# Tuning a minibinder against a Clostridium helix-turn-helix protein

The target is a helix-turn-helix domain-containing protein from Clostridium.

Target sequence: MRILNIVENARKRLKLTQKNLAIKCRTRQSYISEIENYKRIPSKRLLLKLSKNLDLCPILIMQECLCRDCKIKEGCGIGKIIAKK

Starting binder: SEWAKLLSPEQAKRFKKYSNDIQSYFNRIEKVTGDKSLVRMYRRNIRSNARKIIEILKDFTHEQKVEIAFLKMKDFREQRKAELEEKKEEAAQ

Modelled complex:
């Protein structure tokens, strides 16, 4: 099983598409995709909306997003831990 | 650091330690090829430190956590910028 980043893991646990999450966060689907693929860091406003809609700690979302320079091919598992609460 | 002002000195010290440990284990996983047992151990340690961060911040609002996250990001970017400048100066010598 591929280990997903924290945003993708929580989104899929809630059975939301990227489009559904983008609508809830009042943003574009492409921005959600870029965050999940470590290509873009969420703005402060989007981070707050992601945190609230996914029930996630924004600090851990941001720390995983900083890993876009990280070469971990299978992920680190942090998203799985955060999804459990 | 400005992000530390939102935390007690003890909380800030623990937060910094756990965040640095998470990054250290990420870096170790990057260097390991094919050793599934070692990667599992590093992931377990990452999860342990993440839980500790969640506990430190359990009583903070989402907005407070977002503010802390962005101030920590600012510090990370400044440190990385300084490291890159040092490497450029060393290469120019």
């Amino acid at each position: 099983m591929r280990i997903l980043n924290i945003v993708e893991n929580a989104r899929k646990r809630l059975k939301l598409t990227q489009k559904n999450l983008a609508i809830k966060c009042r943003t574009r689907q492409s921005y959600i995709s870029e965050i999940e693929n470590y290509k873009r860091i969420p703005s402060k406003r989007l981070l707050l909306k992601l945190s609230k809609n996914l029930d996630l700690c924004p600090i851990l979302i941001m720390q995983e997003c900083l890993c876009r320079d990280c070469k971990i091919k299978e992920g680190c598992g942090i998203g799985k831990i955060i999804a459990k609460k | 650091s400005e992000w530390a002002k939102l935390l007690s000195p003890e909380q800030a010290k623990r937060f910094k330690k756990y965040s640095n440990d998470i990054q250290s284990y990420f870096n170790r996983i990057e260097k390991v090829t094919g050793d599934k047992s070692l990667v599992r151990m590093y992931r377990r340690n990452i999860r342990s430190n993440a839980r500790k961060i969640i506990e430190i911040l359990k009583d903070f609002t989402h907005e407070q956590k977002v503010e802390i996250a962005f101030l920590k990001m600012k510090d990370f970017r400044e440190q990385r910028k300084a490291e890159l400048e040092e490497k450029k100066e060393e290469a120019a010598q």

Every structure and binding effect here is a computed prediction, and none has been measured.

## 1. I54W

I54, on the binder's third helix, packs against target L60. The swap to tryptophan is predicted to reduce affinity, and the variant has no reliable binding pose. A bulky indole may not fit where the compact isoleucine does. The starting design remains the running best.

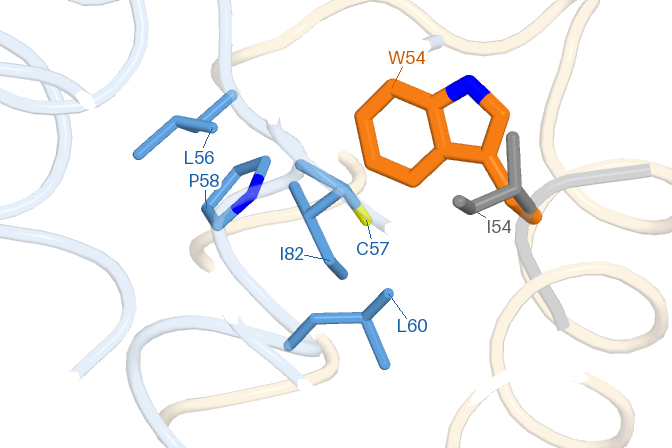
I54W laid onto the earlier pose near target P58 and L60, with the old side chain in gray, the new one in orange and target residues in blue. Dashes in these pictures mark polar contacts in a single prediction; only those that persist from model to model count as bonds in the text.

## 2. F15W and I53F

F15, on helix 2, rests on target I59, while I53, on helix 3, only grazes target I59 and Q63. This variant performs worse than the running best in the prediction, and its placement is uncertain. Both swaps add bulk near the same target residue, so crowding is plausible, though either could be responsible.

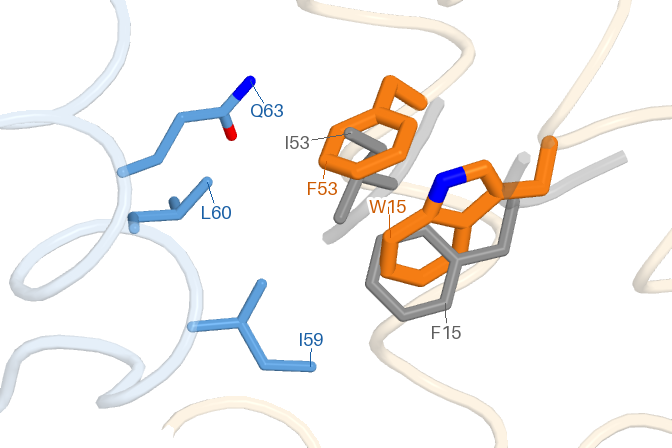
F15W and I53F beside target I59, L60 and Q63.

## 3. A69L and R77I

Both positions lie on helix 4. A69 tucks against target I59 and M62, and R77 sits near target R68, another positive charge. Incorporating the pair is expected to reduce affinity, and no dependable pose emerges. Removing a charge repulsion should help in principle, so one reading is that leucine overfills the alanine's space.

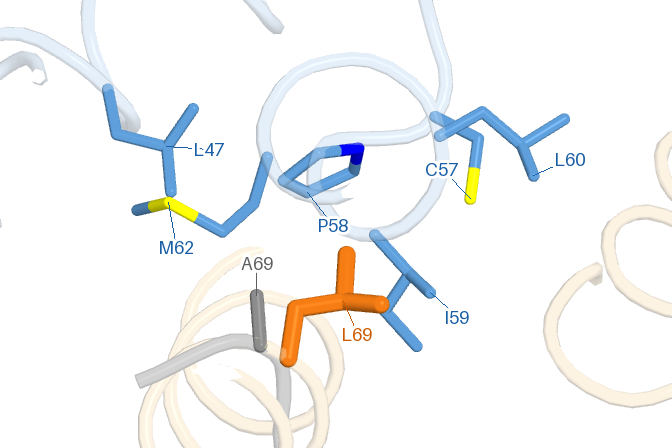
A69L laid onto the earlier pose, near target I59 and M62.

## 4. F15V, R47L and E63N

F15 touches target I59, and R47, on helix 3, lies against target I81. E63, on helix 4, packs on target L48 and forms a salt bridge with target K52. This binder is predicted to bind more weakly than the running best, with no clear docking position. Valine offers less surface than phenylalanine and asparagine cannot form a salt bridge, but the swaps' effects can't be separated.

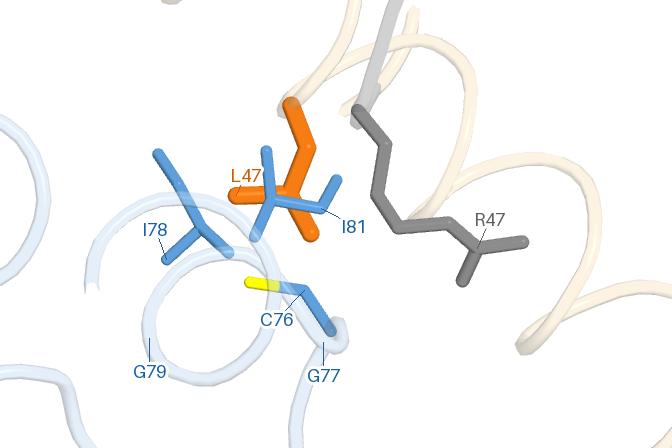
R47L laid onto the earlier pose, near target I78 and I81.

## 5. A50N

A50, on helix 3, makes only glancing contact with target L60. Next to the running best, the A50N variant is predicted to bind better, and it takes over.

N50 packs on L60 and hydrogen-bonds to target Q63. The pose shifts, costing binder S19 its own bond to Q63 and binder F26 its contacts with target C67 and C76. Asparagine probably helps by reaching across a gap while offering an amide to the neighboring glutamine.

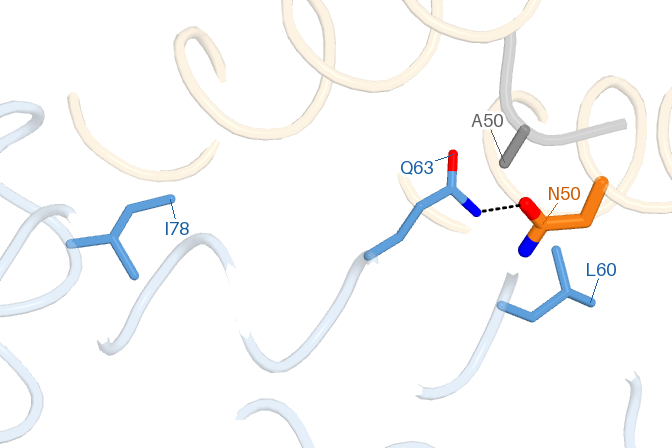
A50N with target L60, Q63 and I78.

## 6. E30D, L57P and F70Y

E30, on helix 2, hydrogen-bonds to the backbone of target G77 and packs on G77 and I78. L57, on helix 3, touches target I59. F70, on helix 4, nestles among target S43, K44, L47 and M62.

The set is predicted to be strongly affinity-reducing and yields no trustworthy pose. Helix-breaking proline is an obvious suspect, but aspartate's shorter reach and tyrosine's added hydroxyl could also matter.

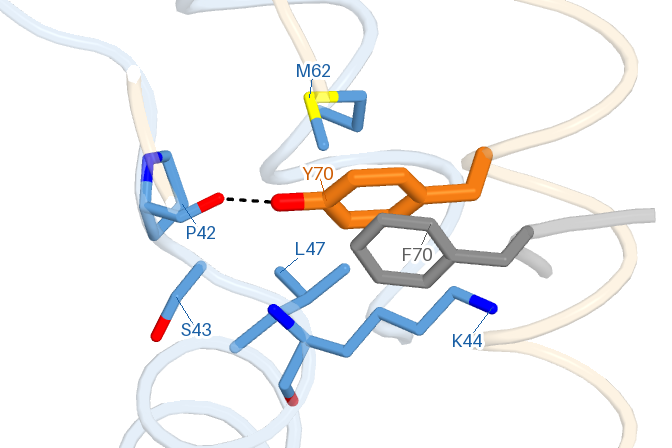
F70Y among target S43, K44, L47 and M62.

## 7. F70L

Here F70 changes alone, at its site between target S43, K44, L47 and M62. The variant's modelled performance is worse than the running best's, and it finds no settled position. Leucine is still hydrophobic, which suggests that the site depends on the size and flat shape of the phenyl ring.

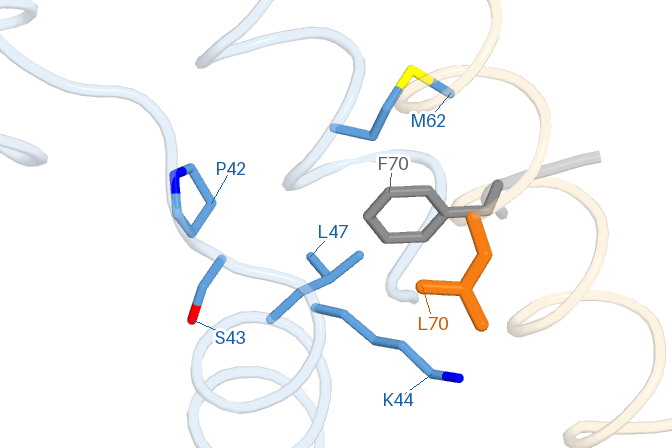
F70L against target S43, K44, L47 and M62.

## 8. R43K, L57Y and M73E

R43, on helix 3, touches target I3, and L57 rests on target I59. M73, on helix 4, packs on target I41 and M62. Incorporating these swaps is expected to reduce affinity sharply, and the complex becomes uncertain. Placing a charged glutamate against hydrophobic side chains is likely costly, and tyrosine may crowd I59, though neither is tested alone.

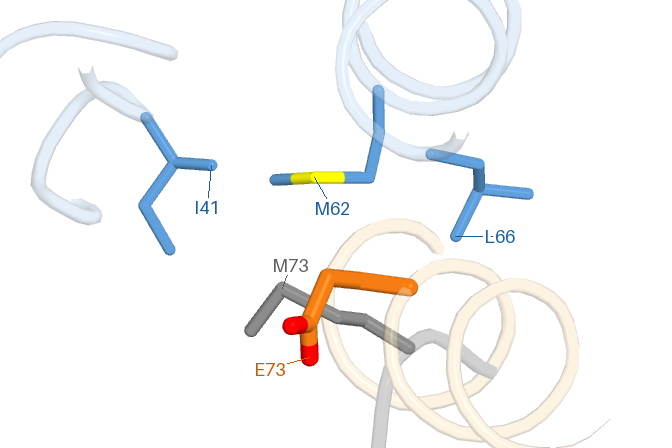
M73E laid onto the earlier pose, near target I41, M62 and L66.

## 9. E30D, K72I and R77W

E30 reaches target G77 and I78. On helix 4, K72 just brushes target L66, and R77 now forms a salt bridge with target D69. This binder is predicted to bind far more weakly than the running best, without a credible pose.

Tryptophan cannot keep the salt bridge. E30D has now appeared in two large losses, but always alongside other plausible causes.

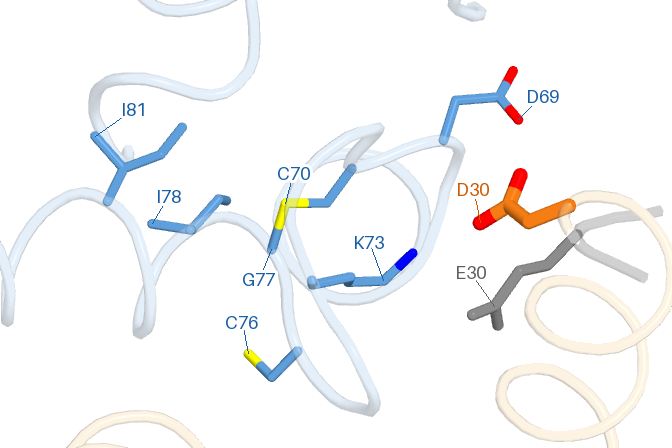
E30D near target C76, G77 and I78.

## 10. Q23H and M73Y

Q23, on helix 2, has no lasting contact with the target, while M73 lies on target I41 and M62. The variant is predicted to bind better than the running best, and both swaps carry forward.

H23 packs on target C67, and Y73 adds target L66 to methionine's contacts. In the shifted pose, binder F26 trades target I78 for C67, binder F76 picks up I78, and binder E30 forms a salt bridge with target R68. An aromatic ring plausibly suits the hydrophobic patch at position 73 better than a charge, though H23 may share the credit.

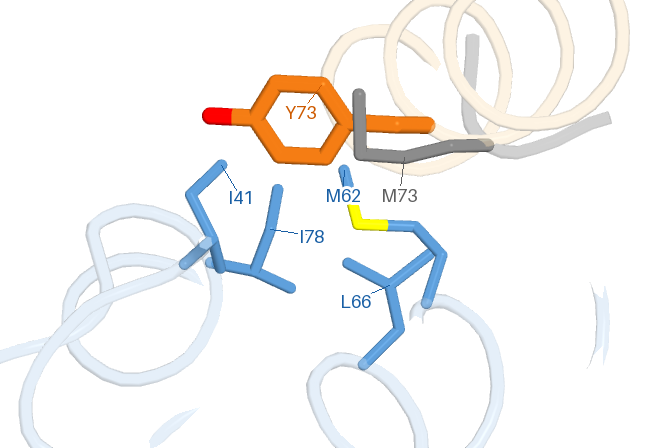
M73Y with target I41, M62, L66 and I78.

## 11. K81A

K81, on helix 4, makes no consistent contact with the target. The swap is predicted to be roughly affinity-neutral. Alanine makes no contact either, and although binder Y73 loses touch with target M62, position 81 seems to matter little. The running best keeps its lysine.

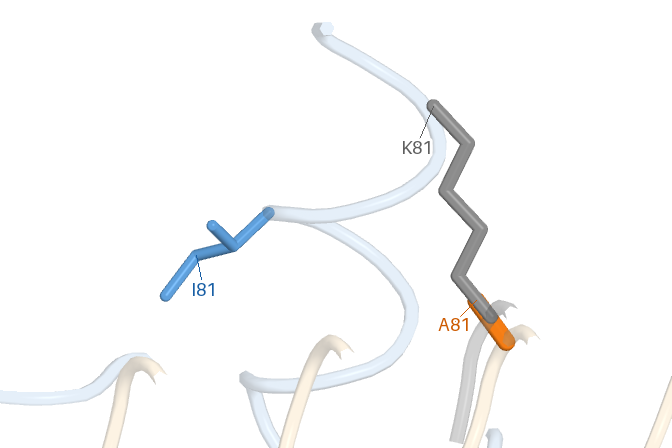
Binder swap K81A, shown with target I81.

## 12. K16Q, E30K and Q79K

Neither K16, on helix 2, nor Q79, on helix 4, steadily touches the target, while E30 holds its salt bridge to target R68. This variant performs better in the prediction and becomes the running best.

The pose moves, and all the new side chains reach the target's backbone. Q16 hydrogen-bonds to target C76. K30 bonds to target C70 and packs on R68 and D69, and K79 bonds to target G75 and packs on I72. Long hydrogen-bond donors probably suit this loop's exposed carbonyls, together outweighing the lost salt bridge.

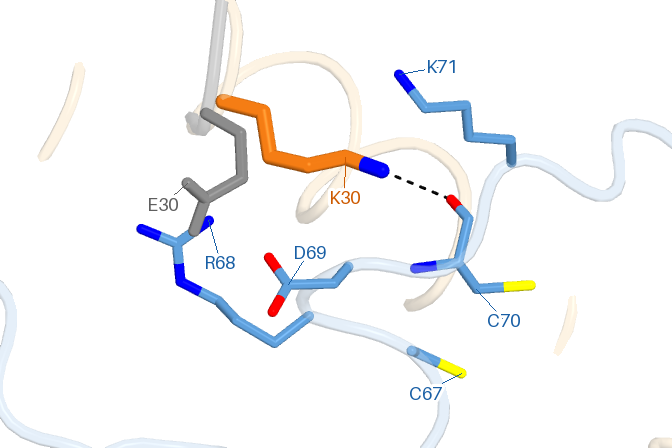
E30K with the old binder laid onto the new pose, beside target R68, D69 and C70.

## 13. A69P

A69 sits within helix 4, against target I59 and M62. Incorporating proline is expected to reduce affinity greatly, and no convincing pose remains. Proline lacks the backbone NH that a helix needs, so it probably distorts a main binding element. Taken with the earlier leucine variant, this suggests keeping a small, helix-friendly residue here.

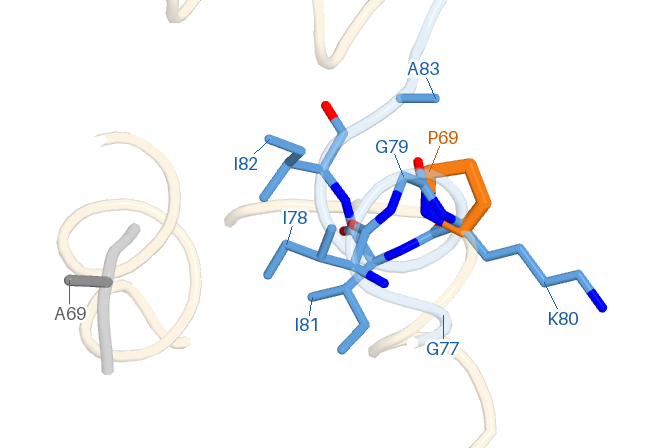
A69P laid onto the earlier pose, with target residues G77 through A83.

## 14. A12Y and F26Y

On helix 2, A12 touches target G79 and A83, and F26 packs on target E64, C67 and R68. This binder is predicted to bind more weakly than the running best.

Y12 has no steady partner, and Y26 keeps C67 and R68 but loses E64. Binder H23 gains target C76, while binder V39 loses target I3. Tyrosine may be too large for alanine's close approach, or its hydroxyl may unsettle the ring at 26.

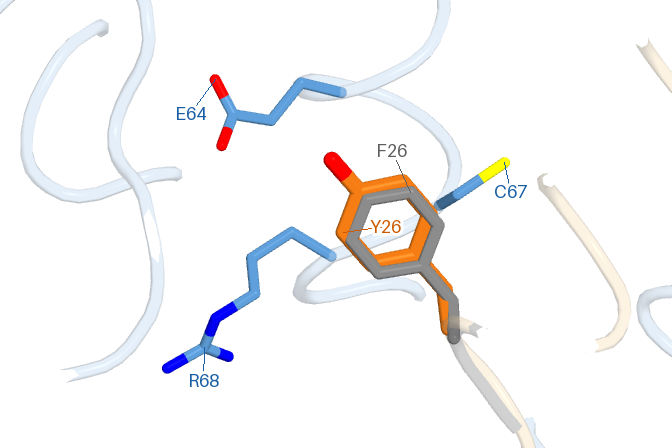
F26Y with the old binder laid onto the new pose, beside target E64, C67 and R68.

## 15. R43Y

R43 packs on target I3 and now forms a salt bridge with target E64. Next to the running best, the R43Y variant is predicted to bind about equally well, so arginine stays.

Y43 keeps I3 without the bridge. Binder A12, Q16 and H23 gain contacts with target I82, G79 and G75 respectively, and binder Y73 loses target M62. The salt bridge appears dispensable, or else these gains offset it.

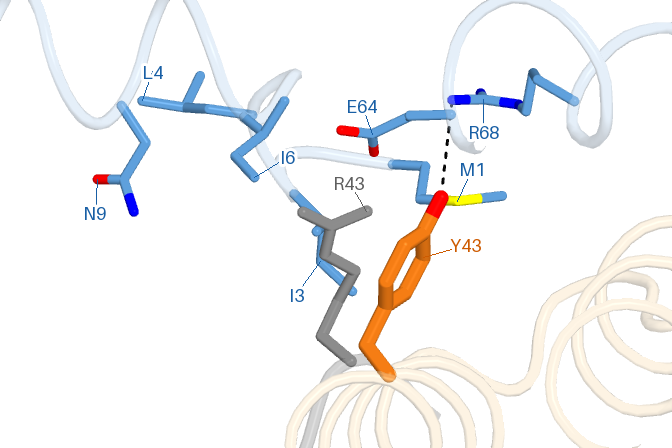
R43Y near target I3, E64 and R68.

## 16. A12L and F26R

A12 lies against target G79 and A83, and F26 against target E64, C67 and R68. The pair is predicted to be affinity-reducing.

L12 makes no lasting contact. R26 forms a salt bridge with E64 but leaves C67 and R68. As the pose shifts, binder K30 loses target R68 and its bond to C70, and binder V39 loses target I3. The new bridge apparently cannot make up for these losses. As in variant 14, positions 12 and 26 change together, so either could be the cause.

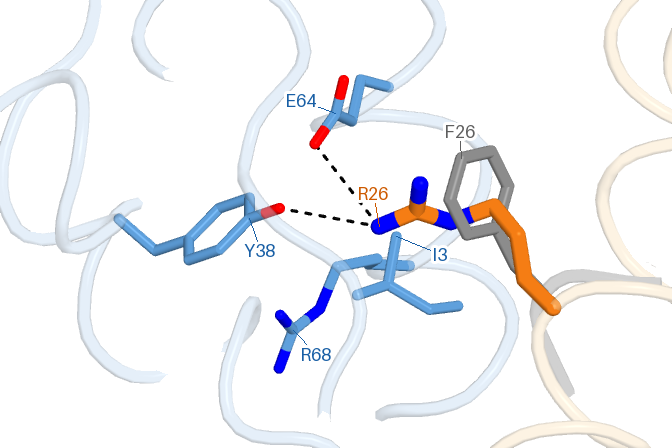
F26R with the old binder laid onto the new pose, near target E64 and R68.

## 17. I22V and F76I

I22, on helix 2, packs on target Q63, and F76, on helix 4, on target L66, C70 and I72. The variant's modelled performance is better than the running best's, and both swaps are kept.

V22 hardly reaches Q63, and I76 moves to target I78. In the new pose, binder Y73 gains target Q63 and binder R77 gains target I41. Binder F26, K30 and V39 lose target E64, R68 and I3 respectively, and binder R43 approaches the like-charged R68. Smaller side chains may let helix 4 settle differently, but the contacts don't clearly explain the gain.

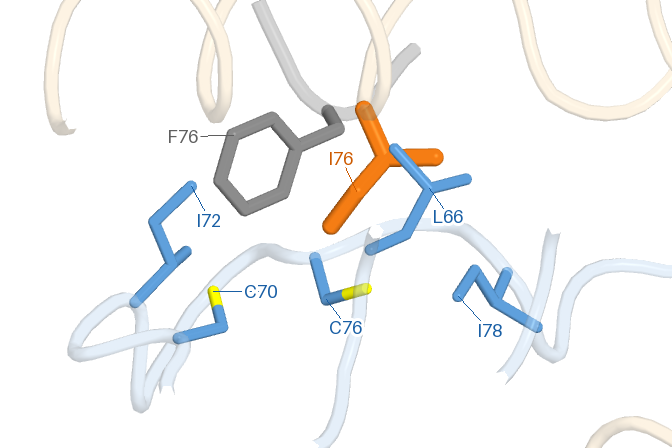
F76I among target L66, C70, I72 and I78.

## The final design

Variant 17 is the best overall, carrying K16Q, I22V, Q23H, E30K, A50N, M73Y, F76I and Q79K. It is predicted to bind far better than the start, with a confidently modelled interface.

Final binder: SEWAKLLSPEQAKRFQKYSNDVHSYFNRIKKVTGDKSLVRMYRRNIRSNNRKIIEILKDFTHEQKVEIAFLKYKDIREKRKAELEEKKEEAAQ

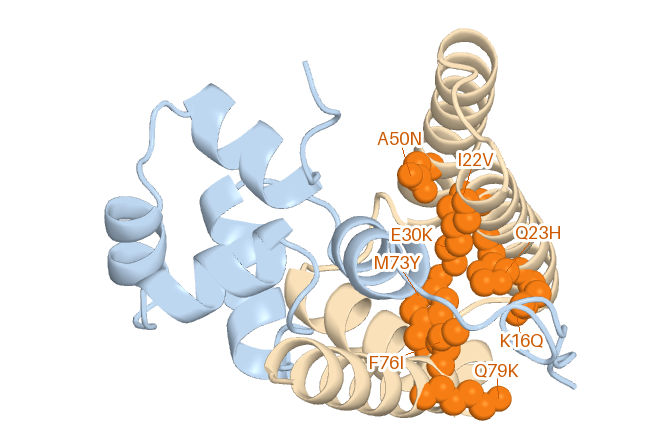
The final complex, with the target in pale blue, the binder in pale orange and side chains that differ from the start as orange spheres.

## What this target wants

The predictions favor a hydrophobic core centered on binder helix 4. Phenylalanine at 70 and valine at 66 cover the target around K44 and L47, while tyrosine at 73 spans target M62, L66 and I78 and hydrogen-bonds to Q63. Binder F15, L57 and I68 meet target I59, and I54 and N50 meet target L60. Of these, single swaps directly support F70, I54 and N50.

Around that core, the favored design pairs binder E63 and E67 with target K52 and K44. It keeps phenylalanine at 26 against target C67 and R68, and offers hydrogen-bond donors such as Q16, K30 and K79 to the target backbone between C67 and G79. Positions 43 and 81 show some freedom.

The predictions argue against proline within helix 4, tryptophan at 54 and leucine at 70. Combined swaps also suggest avoiding extra bulk at 12 and 69, a negative charge at 73, and replacements for F15, F26 or L57.